The target is peptide-methionine (R)-S-oxide reductase from Spirochaetota.

Target sequence: MLSENEWKERLTPFQYYILREKGTERAFTGKYDKFYEEGIYYSAATGQPLFNSKAKFNSGTGWPSFYEPISSNAVILKEDNSLFMRRVEVLDSSSGSHLGHVFDDGPPPTGLRYCINSASLIFVPEGEEPPPIVKEYLRKYRK

Starting binder sequence: MSEEEKKEFEKKKKMLEEFIKLLEDGEFGARGSPKEYEKLLIAGLEVAKKDPELKKKLEKALKEAKELYKDKKTEMRKVLDNVKKKLNQ

Predicted complex (target, then binder):
Amino acid sequence: MLSENEWKERLTPFQYYILREKGTERAFTGKYDKFYEEGIYYSAATGQPLFNSKAKFNSGTGWPSFYEPISSNAVILKEDNSLFMRRVEVLDSSSGSHLGHVFDDGPPPTGLRYCINSASLIFVPEGEEPPPIVKEYLRKYRK
Amino acid sequence: MSEEEKKEFEKKKKMLEEFIKLLEDGEFGARGSPKEYEKLLIAGLEVAKKDPELKKKLEKALKEAKELYKDKKTEMRKVLDNVKKKLNQ
Repeated sequence: MLSENEWKERLTPFQYYILREKGTERAFTGKYDKFYEEGIYYSAATGQPLFNSKAKFNSGTGWPSFYEPISSNAVILKEDNSLFMRRVEVLDSSSGSHLGHVFDDGPPPTGLRYCINSASLIFVPEGEEPPPIVKEYLRKYRK
Repeated sequence: MSEEEKKEFEKKKKMLEEFIKLLEDGEFGARGSPKEYEKLLIAGLEVAKKDPELKKKLEKALKEAKELYKDKKTEMRKVLDNVKKKLNQ
């Protein structure tokens, strides 16, 4: 596991704010909010695959939204009972980095809305060569 | 007003102040469901109606949030519109 100083060297300040300090990007400012290209979304922290574009939908909330992760062990769900509400935080399973929250107001088939910060993601279009961070993850953690 | 009523009023005030901050920061839709926010904001409107400074802050925050949620068909925009309507009743 990387130290927080090592994370600061790998990540932009804004990525660090989101992924490590559990920040939230402002609505409608993320590059993947109104974005519907076919491909895979990976953790910006580790290169771990997280979401398939096929699960992406328009929630109208101002953040990228998915009705399921790419696989059941791609994310960790953690209870978060702040703001006078019960919420469920979504973490990448490879590093415990903050991605966003999941809610039960989503569409079929799952009824779930994974509300994810764009800054926590790297998108790779279908058929394109992934960047080194993703390649390294796939080489190291493929099982 | 009873001590129980005073406690409930202060709880609603703190709740409303936190939701106003979420509106101001542009984080509203990322931190909860639209329908749950609507219920909580409406429950807090009696506080806003009795506190002119808080009402003014809420009106400003709602106006700015509606500029973010321009599509009137979204659940988020419907919530903002309904809360503003009830604030002015």

Every structure and outcome here is a computed prediction, not a measurement.

With E24R+D25E+A30L, predicted affinity falls sharply. In the starting binder, E24 and D25 make backbone hydrogen bonds to target R26, and A30 rests against target W63. The mutant cannot be placed reliably. Leucine may crowd W63, although any of the substitutions could be responsible.

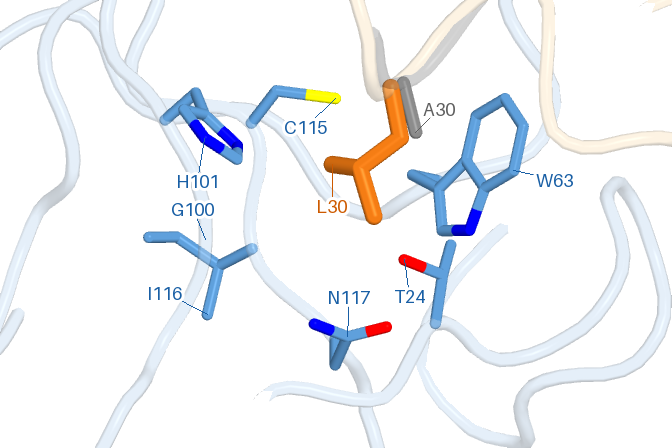
A30L near target W63 and C115, with the old side chain gray, the new one orange and target residues blue. These views use one predicted model apiece and draw its polar contacts as dashes; some don't hold up in repeat predictions, and the text doesn't count them.

G29L+S33Y+T74A is also expected to hurt badly, and yields no dependable complex. Binder G29 had hydrogen-bonded through its backbone to target R113, while S33 and T74 only grazed the surface. The loop carrying positions 29 and 33 may lack room for larger side chains.

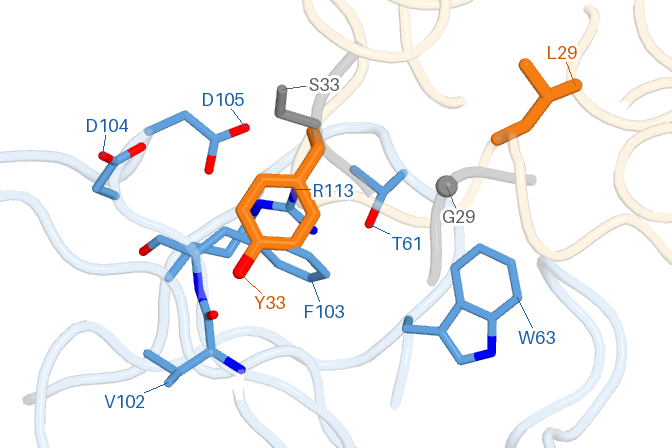
S33Y and G29L, overlaid on the earlier pose, near target W63, F103 and R113.

Predicted binding is weaker for E27Y+S33R+Y69W, so the starting design remains the incumbent. Binder E27 had touched target T24, and Y69 lay against target F28 and T61, hydrogen-bonding to the latter's backbone. Tryptophan lacks tyrosine's hydroxyl, a possible cost, but the mutant's placement is too uncertain to tell.

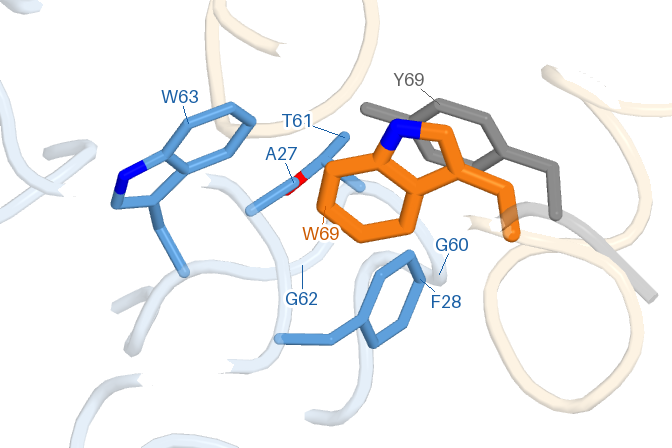
Y69W, overlaid on the earlier pose, near target F28 and T61.

E27R+E75R is predicted to strengthen binding and becomes the incumbent. Binder R27 adds a hydrogen bond to the backbone of target T24. Position 75, previously without steady contact, now bonds to the backbone of target D105 and forms a salt bridge with its side chain. These gains apparently outweigh nearby positive charges on target R26 and R113, and the loss of binder E24's bond to R26.

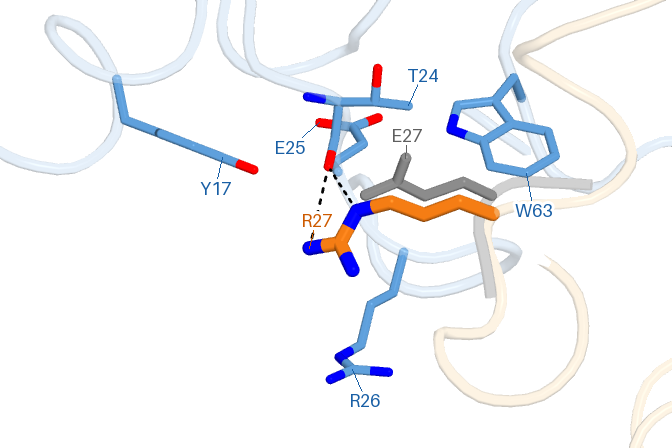
E27R beside target T24 and R26.

Adding K11L+R31H+P34L makes predicted affinity rise, and all three are carried forward. Binder L11 settles against target F84. Binder H31 hydrogen-bonds to target T24 and R87, probably easing the repulsion between the old arginine and R87. Binder L34, which has the backbone NH that proline lacks, bonds to target D105. Binder G32 also gains a backbone bond to target R113, and T74 meets target G60. No substitution can be credited alone.

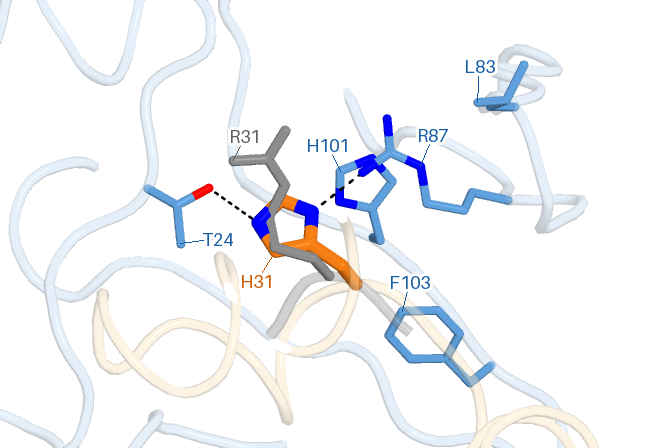
R31H beside target T24, L83 and R87.

K14M+G29E is predicted to weaken binding greatly. Binder M14 contacts target F84, and E29 forms a salt bridge with target R113, but the glutamate also approaches negatively charged target D105. The backbone bonds from binder positions 29 and 32 to R113 disappear, as does H31's bond to target T24. An attractive charge pair seems poor compensation for a disturbed loop.

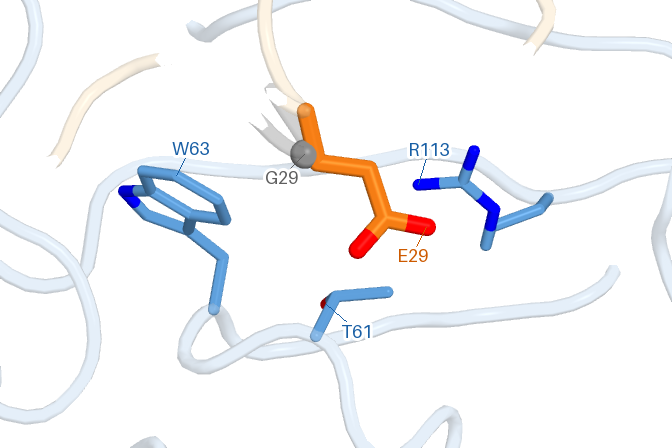
G29E among target T61, W63 and R113.

For A30V+G32Y+R75K, predicted binding is much weaker. Binder K75 preserves the bond to target D105, and V30 adds contact with target T24. Binder Y32 bonds to the backbone of target F84 and M85, giving up glycine's bond to target R113. H31 loses its bond to target T24, suggesting that added bulk shifts the loop.

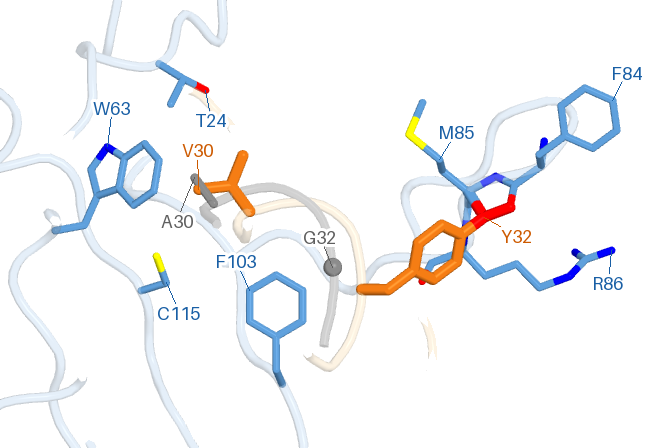
A30V and G32Y near target T24, W63, F84 and M85.

Predicted affinity drops steeply with G26D+A30Y+S33H. Binder D26 gains a salt bridge to target R26, Y30 hydrogen-bonds to target H98, H101 and N117, and H33 bonds to target D104. Yet G29 loses its bond to target R113, and H31 its bond to target T24. The loop's existing bonds may matter more than the added ones.

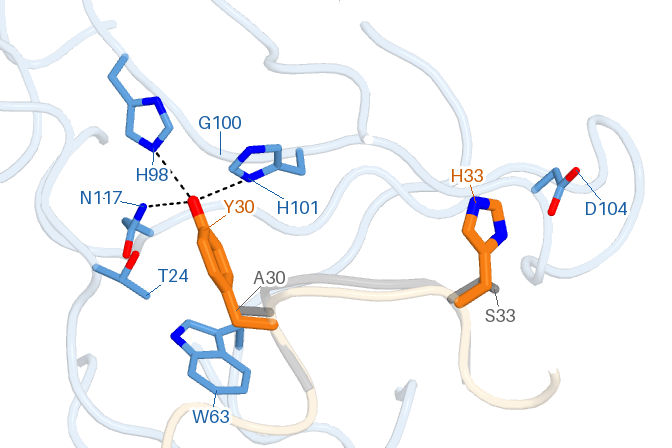
A30Y and S33H near target W63, H98, H101, D104 and N117.

F19W+A30G is expected to hurt. Binder W19 still touches target M85, but removing the methyl group at position 30 leaves little contact with target W63, and G29's bond to target R113 goes too. Glycine may both leave a gap and loosen the loop.

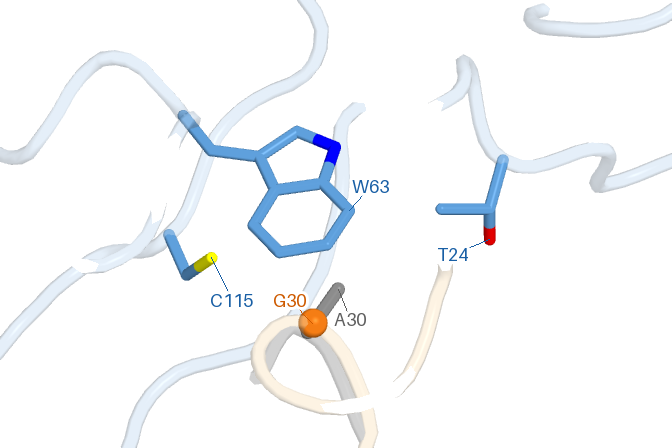
A30G beside target T24, W63 and C115.

D25N+R27D+T74S sends predicted affinity far lower. Binder N25 keeps the backbone bond to target R26, but the short D27 loses arginine's bond to target T24, and S74 scarcely reaches target G60. Bonds from binder G26 to target A27 and from H31 to target T24 also vanish. Removing a like charge near R26 apparently cannot offset these losses.

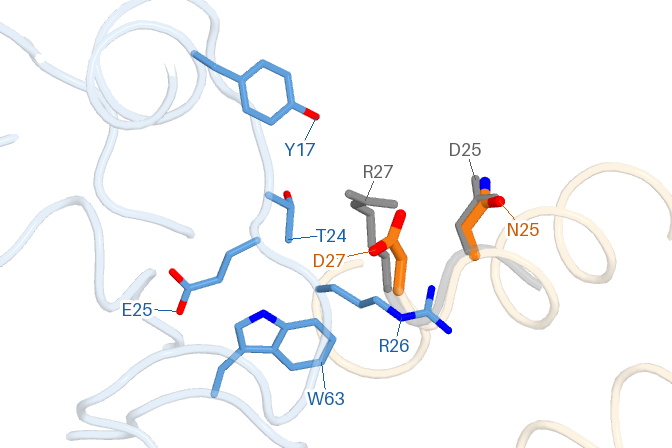
R27D and D25N near target T24, E25 and R26.

With E24A+A30M, predicted binding weakens. Binder E24 had little contact left to lose. M30 extends beyond target W63 to T24 and C115 and makes a backbone bond to target R87, but H31's bond to T24 is lost, as in the mutants carrying valine or tyrosine at position 30.

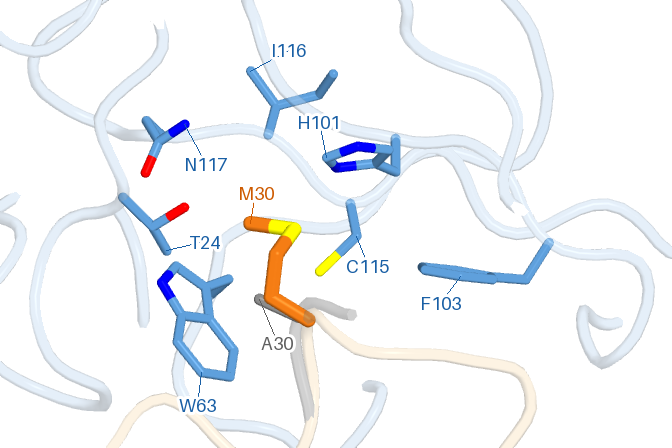
A30M among target T24, W63 and C115.

F19L+S33A lowers predicted affinity. The smaller L19 hardly reaches target M85, A33 contacts target F103 instead of D105, and binder T74 leaves target G60. New contacts elsewhere, including binder L40 with target F84, seem insufficient to compensate.

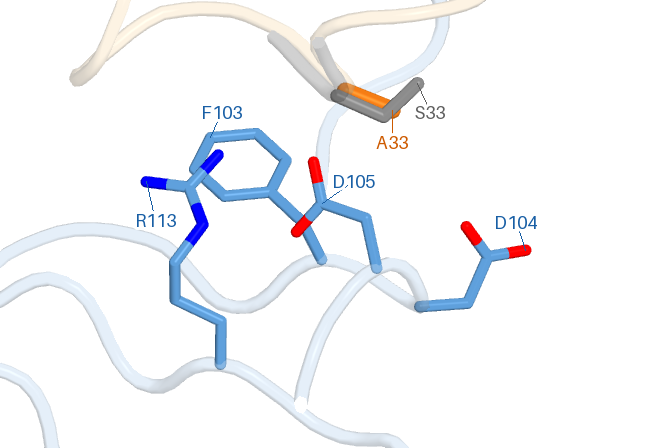
S33A near target F103 and D105.

G32V+Y69M is expected to hurt severely, and no trustworthy bound arrangement emerges. Valine may resist the backbone shape that lets G32 bond to target R113, while methionine lacks the ring and hydroxyl that Y69 presents to target F28 and T61.

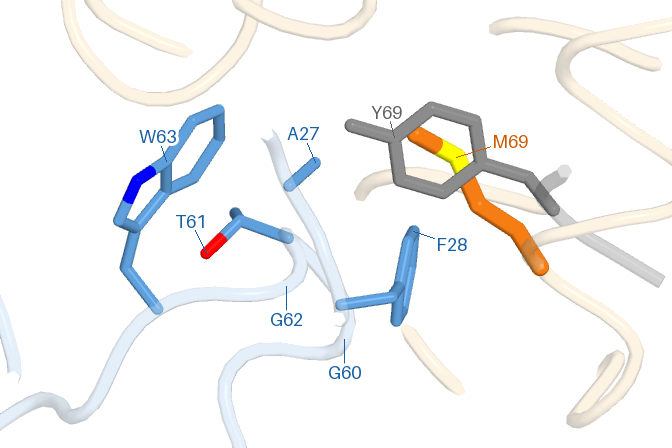
Y69M near target F28 and T61.

Predicted binding is far weaker with G26V+Y69N+M76Y. Binder V26 loses the backbone pairing with target A27, and neighboring D25 loses its bond to target R26. N69 still touches target F28 but releases T61, although binder Y76 maintains methionine's contact there. Lost hydrogen bonds at either site could explain the result.

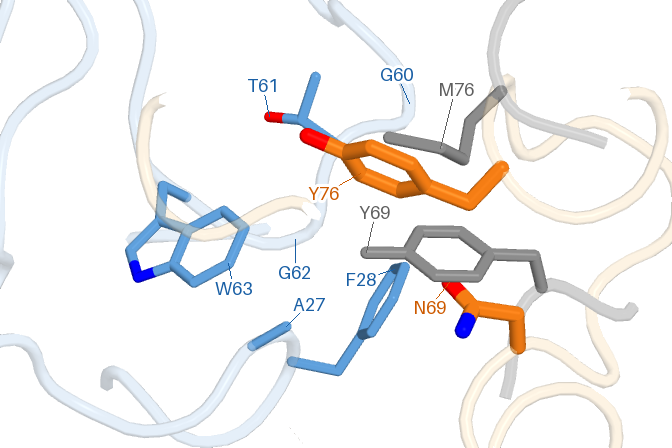
Y69N and M76Y near target F28, G60 and T61.

R27N+L34A causes a large fall in predicted affinity. Binder N27 still touches target T24 but no longer bonds to its backbone, and A34 loses the backbone bond to target D105. Alanine has an NH too, so leucine's side chain may help hold the backbone in position.

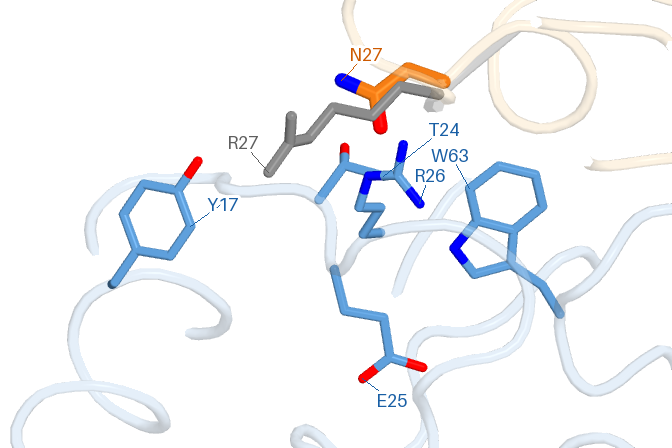
R27N beside target T24 and R26.

L11M+S33P+T74M is predicted to weaken binding. M11 loses steady contact with target F84, P33 shifts from target D105 to F103, and M74 only brushes target G60. Binder E18 and F19 also leave target F84 and M85, respectively, suggesting that the first helix sits differently.

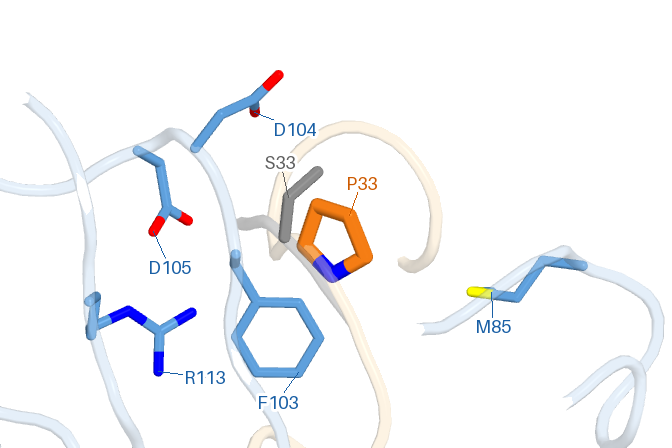
S33P near target F103 and D105.

With T74A+R75A, predicted affinity falls a long way. Neither alanine holds the target steadily, so the contact with target G60 and the bond to target D105 are gone. Binder K72 now touches target F28 but approaches the like charge of target K34. Side-chain reach probably matters here.

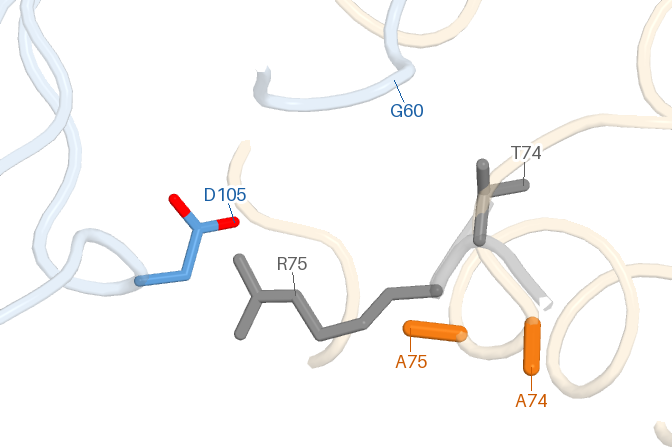
R75A and T74A near target G60 and D105.

F19H+Y37L is expected to help greatly and becomes the incumbent. Binder position 19 moves its contact from target M85 to L83, while L37 keeps tyrosine's contact with M85. Binder L22 also meets L83, and H31 gains packing against target T24 and a backbone bond to target R87. Contacts from binder E36 to target M85 and from T74 to target G60 lapse. The helices may fit the target better, though the contacts do not clearly explain so large a gain.

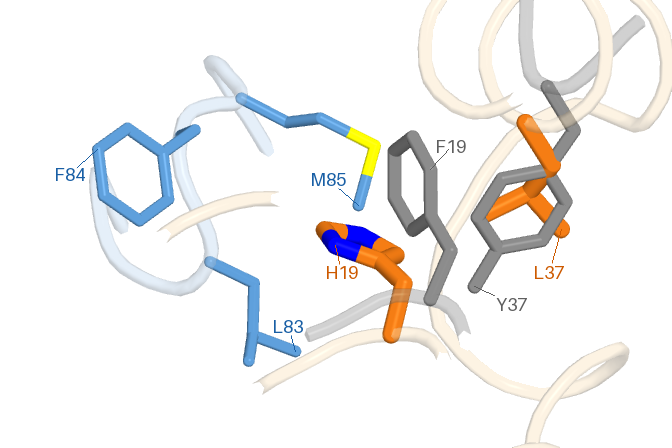
F19H and Y37L beside target L83, F84 and M85.

F28E+E36V+L37P makes predicted binding much weaker, leaving the binder without a credible placement. Binder F28 and E36 had only skimmed target W63 and M85, whereas L37 sat against M85. Proline may disrupt the second helix, and a charge at position 28 could unsettle the binder's own fold.

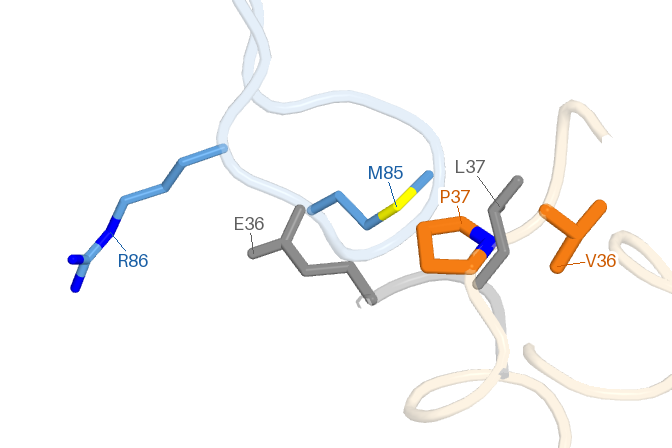
L37P and E36V, overlaid on the earlier pose, near target M85 and R86.

The best design overall carries K11L+F19H+E27R+R31H+P34L+Y37L+E75R. Its interface is confidently modelled, and its predicted binding is much stronger than the starting design's.

Final binder sequence: MSEEEKKEFELKKKMLEEHIKLLEDGRFGAHGSLKELEKLLIAGLEVAKKDPELKKKLEKALKEAKELYKDKKTRMRKVLDNVKKKLNQ

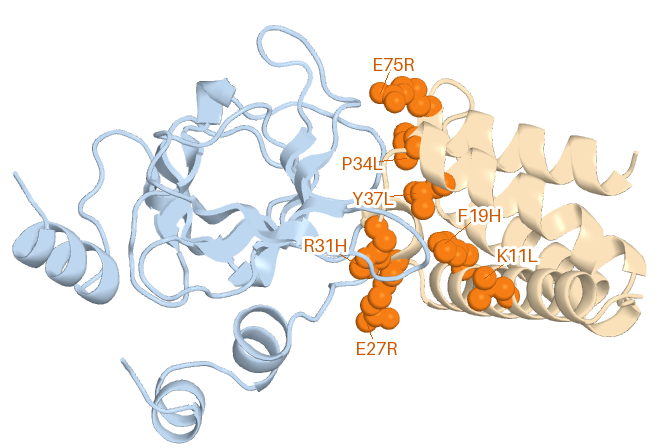
The final complex, with the target pale blue, the binder pale orange and side chains that differ from the start as orange spheres.

The predictions favor a closely fitted binder loop that bonds through its backbone, with glycines at 26, 29 and 32 facing target A27 and R113, and alanine at 30 against target W63. Around these, they favor a long arginine at 27 reaching target T24, histidine at 31 linking target T24 and R87, and S33, L34 and R75 engaging target D105. Binder Y69 supplies a ring and hydroxyl for target F28 and T61. The target's hydrophobic L83, F84 and M85 suit the largely nonpolar binder surface of L11, M15, L22, L37 and L40, accompanied by H19.

Because substitutions always came in groups, these individual preferences are inferences. The predictions argue against replacing those glycines, enlarging or shrinking A30, shortening R27 or R75, exchanging S33 or Y69, and putting proline at 37. Above all, they disfavor adding contacts at the expense of the loop's hydrogen bonds to target T24 and R113.